# An antibody Fv against a Nocardiopsis DNA excision repair protein

The target is a DNA excision repair protein from Nocardiopsis, or possibly one domain of it.

Target sequence: MTIWASDNRSGQVREALTMLLSQGVIDDFRIRPDEEFPFHVQVPAGLVPMTEHQAAHFALGATVAHFGRLARGGNGI

Starting Fv: VH: EVQLVQSGAEVKKPGASVKVSCKASGYTDAVSYMHWVRQAPGQGLEWIGGINPNTGKTKYRQKFQGRVTMTADTSTSTVYMELSSLRSEDTAVYYCARRVFIEEGDYSSTSIGVWGQGTLVTVSS VL: DVQVTQSPSSLSASVGDRVTITCRSSQSVDDSNGLIDFSWYLHKPGKAPQLLIYEASDRLSGVPDRFSGSGSGTDFTLTISSLQPEDFATYYCMQSTALSATFGQGTKVEIK

Here is the predicted structure of the unmutated complex.
Amino acid sequence: MTIWASDNRSGQVREALTMLLSQGVIDDFRIRPDEEFPFHVQVPAGLVPMTEHQAAHFALGATVAHFGRLARGGNGI
Amino acid sequence: EVQLVQSGAEVKKPGASVKVSCKASGYTDAVSYMHWVRQAPGQGLEWIGGINPNTGKTKYRQKFQGRVTMTADTSTSTVYMELSSLRSEDTAVYYCARRVFIEEGDYSSTSIGVWGQGTLVTVSS
Amino acid sequence: DVQVTQSPSSLSASVGDRVTITCRSSQSVDDSNGLIDFSWYLHKPGKAPQLLIYEASDRLSGVPDRFSGSGSGTDFTLTISSLQPEDFATYYCMQSTALSATFGQGTKVEIK
Repeated sequence: MTIWASDNRSGQVREALTMLLSQGVIDDFRIRPDEEFPFHVQVPAGLVPMTEHQAAHFALGATVAHFGRLARGGNGI
Repeated sequence: EVQLVQSGAEVKKPGASVKVSCKASGYTDAVSYMHWVRQAPGQGLEWIGGINPNTGKTKYRQKFQGRVTMTADTSTSTVYMELSSLRSEDTAVYYCARRVFIEEGDYSSTSIGVWGQGTLVTVSS
Repeated sequence: DVQVTQSPSSLSASVGDRVTITCRSSQSVDDSNGLIDFSWYLHKPGKAPQLLIYEASDRLSGVPDRFSGSGSGTDFTLTISSLQPEDFATYYCMQSTALSATFGQGTKVEIK
């Protein structure tokens, strides 16, 4: 018997991007769920269109880097 | 849902400064960017500048660069706009406005969608 | 700074008329960045501006379907398919980023 876990990943990615926006790590984001690259993330270097999987990896890496900087007494403000 | 409440009307003489406050109430943490927009009598809407109140990052319209300072106090959920070297042309209603998420299901966008009530600043000799 | 030119500056119309307002931006809104950050506002005296359309063509929930937006690049249009008494107001387009905005000069829609 195969048990399928409910996939809530789009909502989790949205919440992670919202946190990064509030911290000034990203400048904006949009979600267009019916596109091949549904996550559109505005970073200082430009717009980066992403799949859900790419956006999840981006959000994780950016979160770790940002909080790693704060833990070392960085200039995250 | 966010409400923005601005400080009261001001009367100033040319050459003075004015500092207008904008206090956010409700849940304000989702979108942090705040904007200041003014409307002089008989004129259209004019963007002055914006601030990320969490980081203090600002951007000002070039016309106001050097005369405007925007600051934020996260402990009180308040942003401020100070305009110096006032002239009669600065007589206007000054609005603060907030970018908000616009969400339906998995769709998400942003735009400026919540405005304060406006603050009349009158500059007269 | 981005400049946005809006036309006409005013128009007179009757209830039931179709109204078209246009804006032109000095810089492409949907260039290589892929986001259309272009919005339309309704503004009545004594009230704060009200968002109608965002991302050029998306209607805010609760805005009647007689309001429609279109356009890309530098040219954008707001259409009101059949004016109602409550639609007499000044309309503004806006091009923005998270930290910046530029408004058109406004179009005052008056009753004929």

The site combines a helix bearing Arg14, Thr18, Leu21 and Ser22 with a strand running from acidic Asp27 and Asp28 through Phe29 and Arg30 to Ile31. Arg32 and Pro33 follow in a loop, and His40, Gln42 and Leu47 lie on nearby strands.

Binder residues carry H: or L: for the heavy or light chain, and target residues have no prefix. Numbering is sequential along each chain. All structures and effects on binding here are computed from a model of the interface, and none is measured.

## The heavy chain across the strand and helix

H:R99D, at the base of CDR-H3, is predicted to be damaging and is dropped. The arginine forms a salt bridge with Asp28, although it also sits near the like charge of Arg30. The variant cannot be placed reliably, but an acid facing Asp28 would plausibly turn attraction into repulsion.

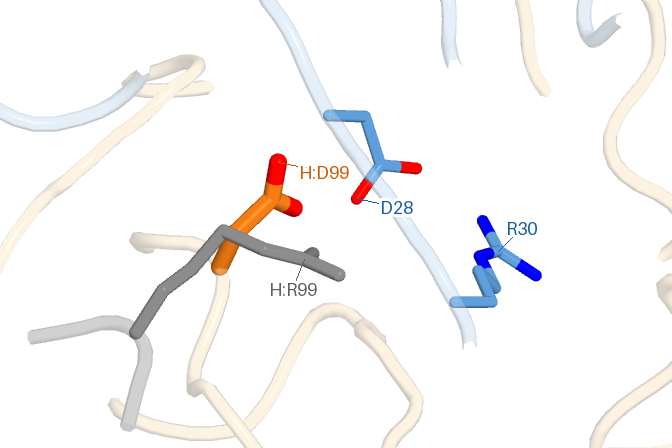
H:R99D beside Asp28 and Arg30, with the old side chain in gray, the new one in orange and target residues in blue. Dashes in these pictures mark polar contacts in a single prediction; the text counts only contacts that most of the models share.

H:A30T in CDR-H1 and H:N54D in CDR-H2 together score above the start, giving a new working design. The old side chains only graze Thr18 and Ser22, respectively, whereas the new ones rest against them. The pose shifts: H:Val31 meets Phe29, and H:Arg99 and H:Tyr107 hydrogen-bond to the strand backbone, while losses include the H:Glu103 salt bridge to Arg14. A closer fit to the helix may help, though neither mutation can be credited alone.

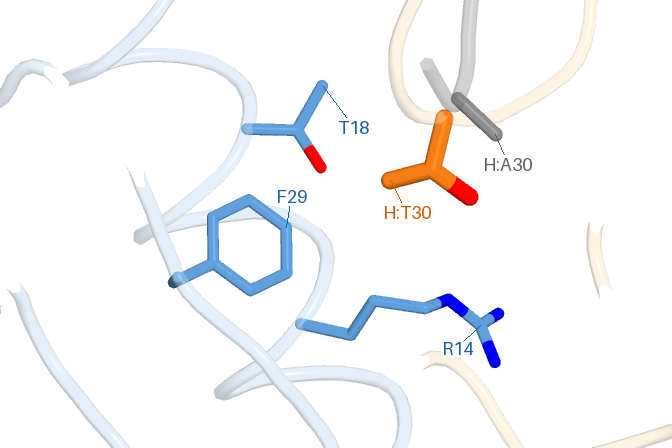
H:A30T with Arg14, Thr18 and Phe29, the old binder superposed on the new pose.

With H:N52R in CDR-H2, predicted affinity decreases sharply. The asparagine just brushes Leu21, and the variant has no dependable pose. A long, charged side chain is probably hard to accommodate beside this hydrophobic part of the helix.

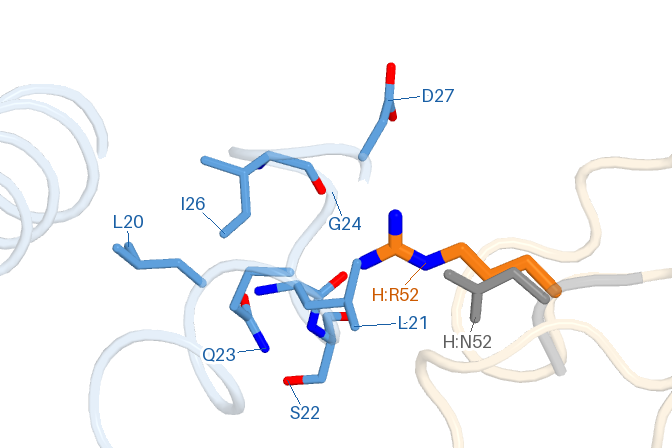
H:N52R laid onto the earlier pose, near Leu21, Ser22 and Asp27.

## The light chain near His40 and Arg32

Pairing L:N33D in CDR-L1 with L:D58P in CDR-L2 is computed to be highly unfavorable. L:Asp33 settles against His40, which the asparagine only skims, but proline gives up the L:Asp58 salt bridge to Arg32. Heavy-chain contacts with Leu21 and the strand backbone also disappear. The missing charge pair is a reasonable suspect, although the two mutations are not separated.

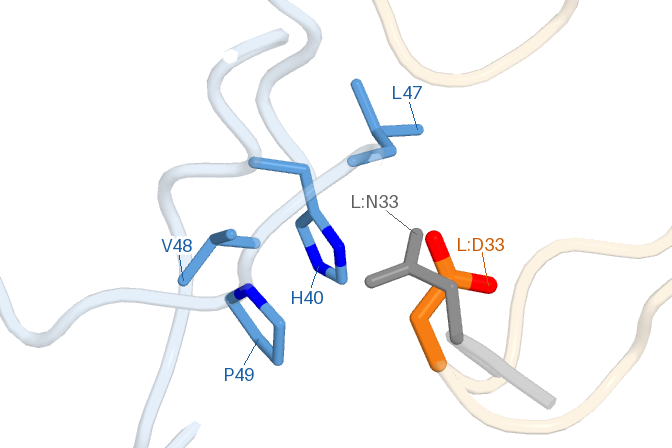
L:N33D beside His40, Leu47 and Pro49.

L:G34V, in CDR-L1, scores below the working design. The glycine backbone hydrogen-bonds to Arg32, whereas valine makes only glancing contact with Leu47. The pose moves and CDR-H1 loses packing against Thr18, Leu21 and Phe29. Glycine may permit a loop shape that branched valine resists.

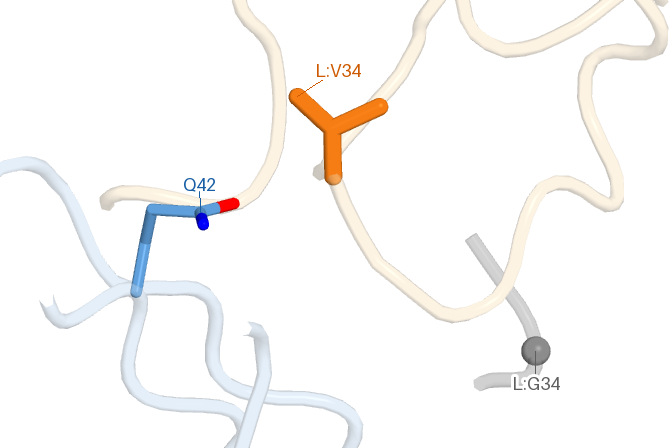
L:G34V with Gln42, the old binder superposed on the new pose.

## CDR-H3 along the strand

The CDR-H3 variant carrying H:R99G and H:F101I is expected to be a much weaker binder. H:Arg99 holds both Asp28 and the Phe29 backbone in the working design, while H:Phe101 lightly touches Arg14. No trustworthy pose emerges for the pair. Losing the arginine's bonds would fit the H:R99D result, but the isoleucine may contribute too.

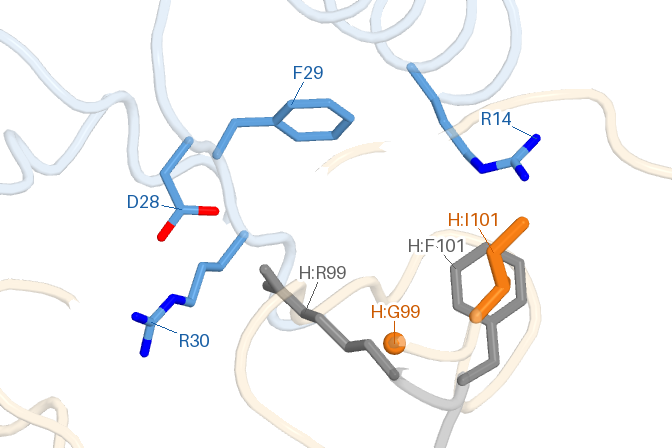
H:R99G and H:F101I with Arg14, Asp28, Phe29 and Arg30.

Further along the loop, H:Y107Q is predicted to be severely damaging. Tyrosine lies against Phe29 and Ile31 and pairs its backbone with that of Ile31. The variant's placement is uncertain, but glutamine could in principle make the same backbone bond, which suggests that the aromatic ring matters on this hydrophobic patch.

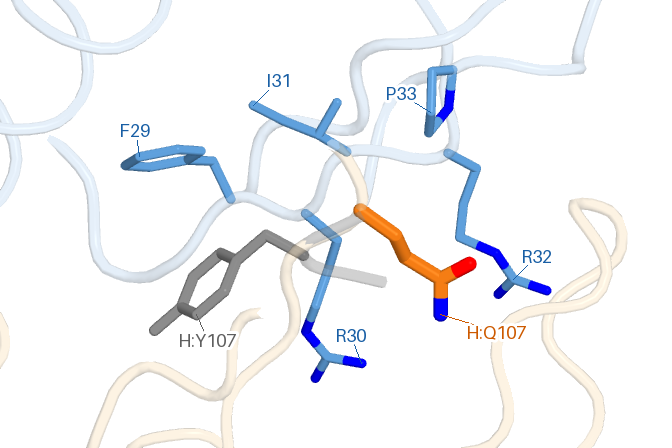
H:Y107Q beside the target segment from Phe29 to Pro33.

Next door, H:S108V increases predicted affinity and joins the working design. Serine has backbone-mediated hydrogen bonds with Arg30 and Ile31 and touches Arg32. Valine keeps only the Ile31 bond but adds packing against that residue, and its branched, nonpolar shape probably suits the strand pairing. As the pose adjusts, H:Phe101 reaches Thr18 and Phe29 and H:Thr55 meets Gln23, while the contacts gained earlier by H:Thr30, H:Val31 and H:Arg99 lapse.

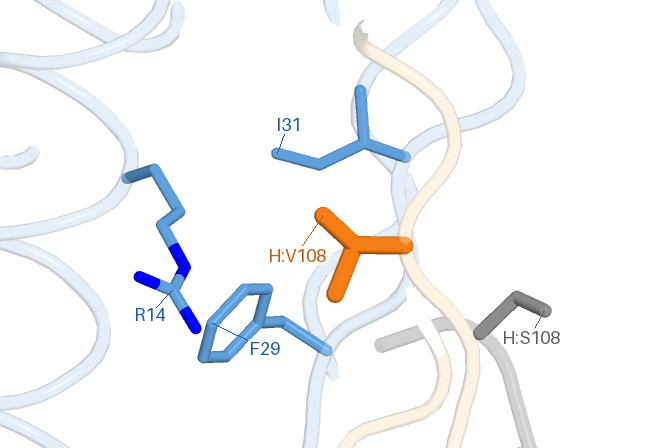
H:S108V with Arg14, Phe29 and Ile31, the old binder superposed on the new pose.

## Around Asp28, Arg30 and Arg14

L:A98K, in CDR-L3, scores far below the working design. Alanine fits against Asp28, whereas lysine lies against Asp27 without forming a salt bridge, and the H:Thr55 contact with Gln23 goes. Despite the neighboring acids, size may count for more than charge here.

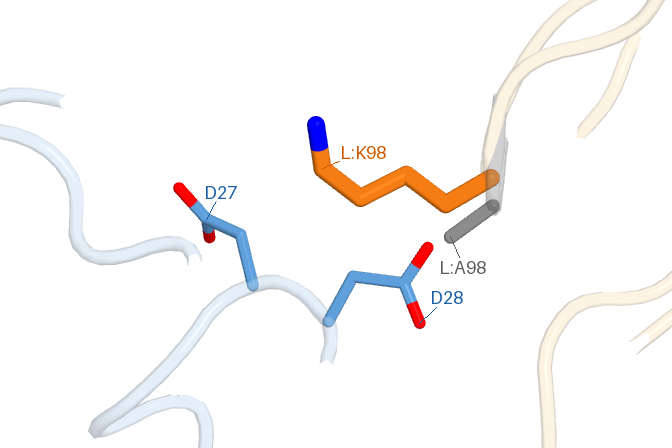
L:A98K beside Asp27 and Asp28.

Combining H:D106K in CDR-H3 with L:L35F in CDR-L1 greatly decreases predicted affinity. Lysine retains the aspartate's contact with Pro33. Phenylalanine keeps Arg30, His40 and Leu47 and adds Arg32, but loses the leucine's packing with Asp28 and Phe29 and its backbone bond to Gln42. Heavy-chain contacts from Leu21 to Gln23 also vanish. Either the bulkier ring or a positive charge near an arginine-rich site could be responsible.

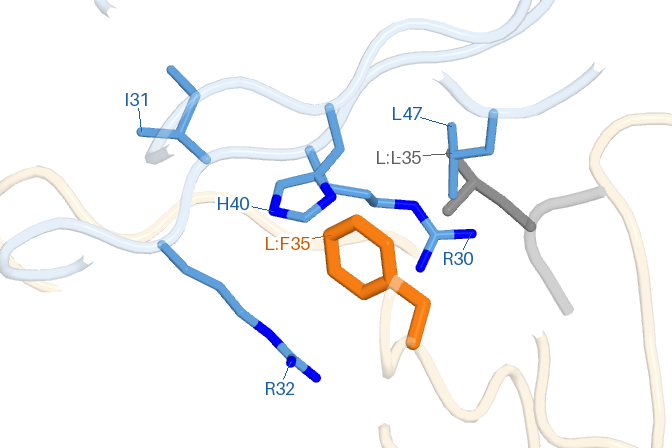
L:L35F with Arg30, Arg32, His40 and Leu47, the old binder superposed on the new pose.

H:T110D, in CDR-H3, is computed to be strongly unfavorable. Threonine hydrogen-bonds to Arg30, so an acid might seem a natural partner, yet the variant finds no convincing pose. The spot may need a small neutral group, perhaps because Asp28 is also close.

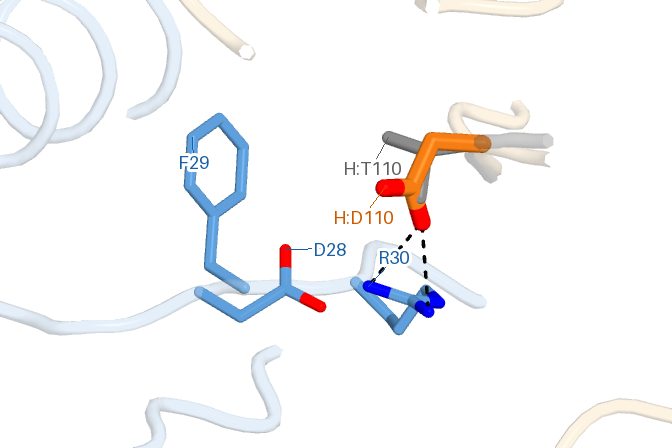
H:T110D beside Asp28, Phe29 and Arg30.

H:F101D in CDR-H3 with L:E55D in CDR-L2 is expected to give a far weaker binder. H:Asp101 trades the ring's packing against Thr18 and Phe29 for a salt bridge to Arg14. L:Asp55 loses the glutamate's bridges to Arg30 and Arg32, presumably for lack of reach. The new charge pair apparently cannot repay the combined losses.

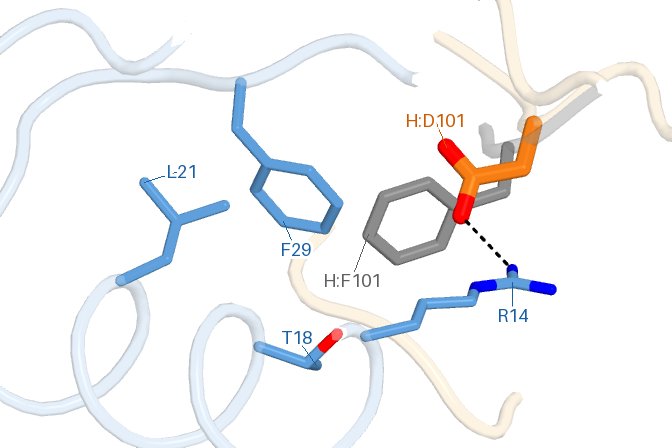
H:F101D among Arg14, Thr18, Leu21 and Phe29.

Within CDR-H3, H:V108Y plus H:S111V scores far below the working design. Tyrosine preserves valine's interactions with Ile31 and adds contact with Arg14, while neither residue at H:111 steadily touches the target. Elsewhere, packing against Thr18 and Gln23 is lost. The large ring may crowd the loop, or H:Val111 may reshape it, but the contacts do not settle which.

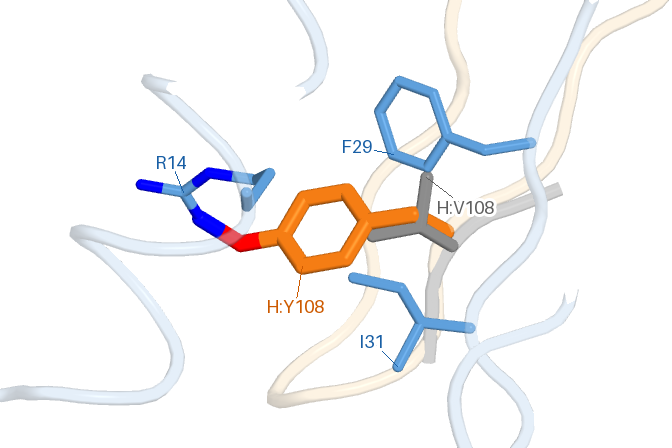
H:V108Y with Arg14, Phe29 and Ile31.

H:T110E is predicted to be very damaging. It replaces the same hydrogen-bonding partner of Arg30 as H:T110D, and again the complex cannot be modelled with confidence. Since both acids fare badly, insufficient reach is an unlikely explanation.

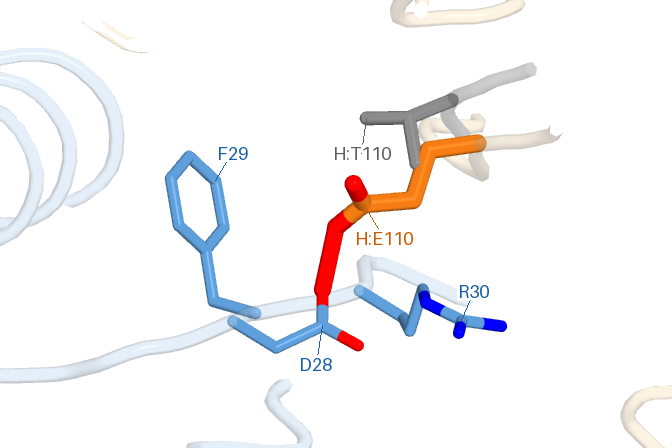
H:T110E beside Asp28, Phe29 and Arg30.

L:A98G is predicted to be tolerated, scoring about level with the working design, which keeps its alanine. Glycine gives up the Asp28 contact, while H:Phe101 gains Arg14 and L:Leu35 leaves His40. Taken with L:A98K, this suggests that staying small matters more than the methyl group's packing.

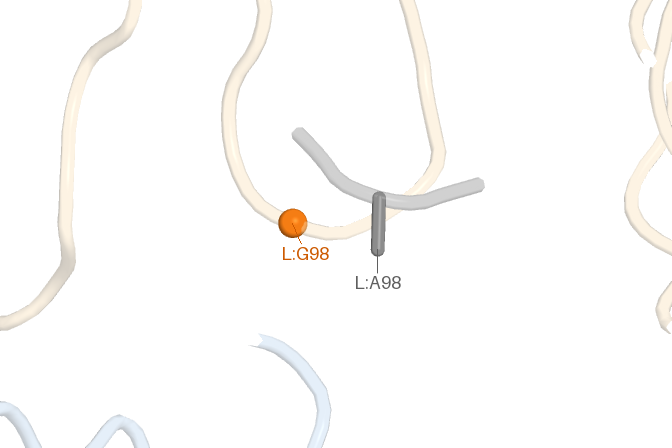
L:A98G with the old binder superposed on the new pose and no target residue close enough to draw.

## The CDR-H3 tip

With H:E103D, predicted affinity decreases. The glutamate has regained its salt bridge to Arg14 in the working design, and aspartate keeps that bridge while also packing against the arginine. H:Val108 picks up Arg14 as well, and H:Thr55 loses Gln23. These contacts do not clearly explain the decline.

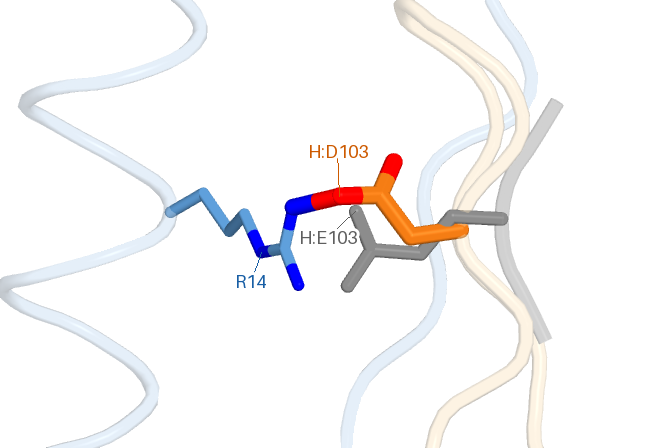
H:E103D beside Arg14.

H:D106E is computed to be favorable and is carried forward. Aspartate touches Pro33, whereas glutamate spans both Pro33 and Ser10 with the same charge. The extra methylene probably supplies useful reach, even though the H:Thr55 contact with Gln23 and the L:Leu35 contact with His40 are lost.

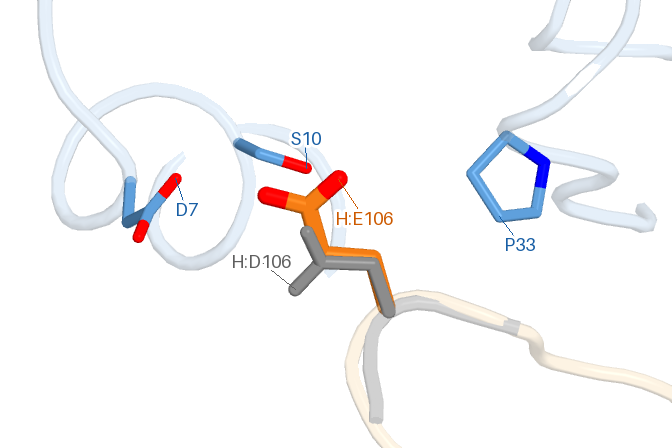
H:D106E with Asp7, Ser10 and Pro33.

## The whole interface

The best design overall carries H:A30T, H:N54D, H:S108V and H:D106E, with the light chain unchanged. It scores far above the start, and its predicted interface is moderately confident.

Final Fv: VH: EVQLVQSGAEVKKPGASVKVSCKASGYTDTVSYMHWVRQAPGQGLEWIGGINPDTGKTKYRQKFQGRVTMTADTSTSTVYMELSSLRSEDTAVYYCARRVFIEEGEYVSTSIGVWGQGTLVTVSS VL: DVQVTQSPSSLSASVGDRVTITCRSSQSVDDSNGLIDFSWYLHKPGKAPQLLIYEASDRLSGVPDRFSGSGSGTDFTLTISSLQPEDFATYYCMQSTALSATFGQGTKVEIK

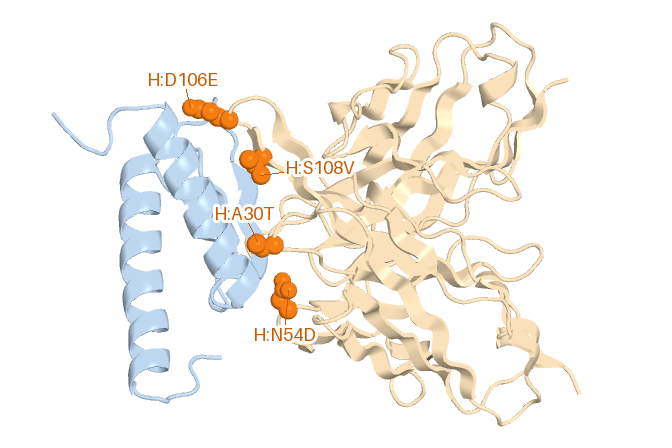
The final complex, with the target in pale blue, the binder in pale orange and the mutated side chains as orange spheres.

The predictions favor a CDR-H3 that pairs its backbone with Ile31, using a compact hydrophobic valine at H:108 and an aromatic ring at H:107. At the tip they prefer glutamate to aspartate, both at H:103 facing Arg14 and at H:106 between Ser10 and Pro33. Arg30 is best met by neutral threonine at H:110, and arginine remains preferred at H:99, although its Asp28 bridge is absent from the final model.

H:Thr30 and H:Asp54 are favored as a pair on the helix side. H:Phe101 over Thr18 and Phe29, L:Leu35 across the strands and L:Glu55 between Arg30 and Arg32 also look worth keeping, though each is changed only alongside another mutation.

The models favor glycine at L:34 and a small residue at L:98. They argue against long basic side chains at H:52 and L:98 and against acids at H:99 and H:110. Because Asp28 and Arg30 lie side by side, a charge that complements one may well repel the other.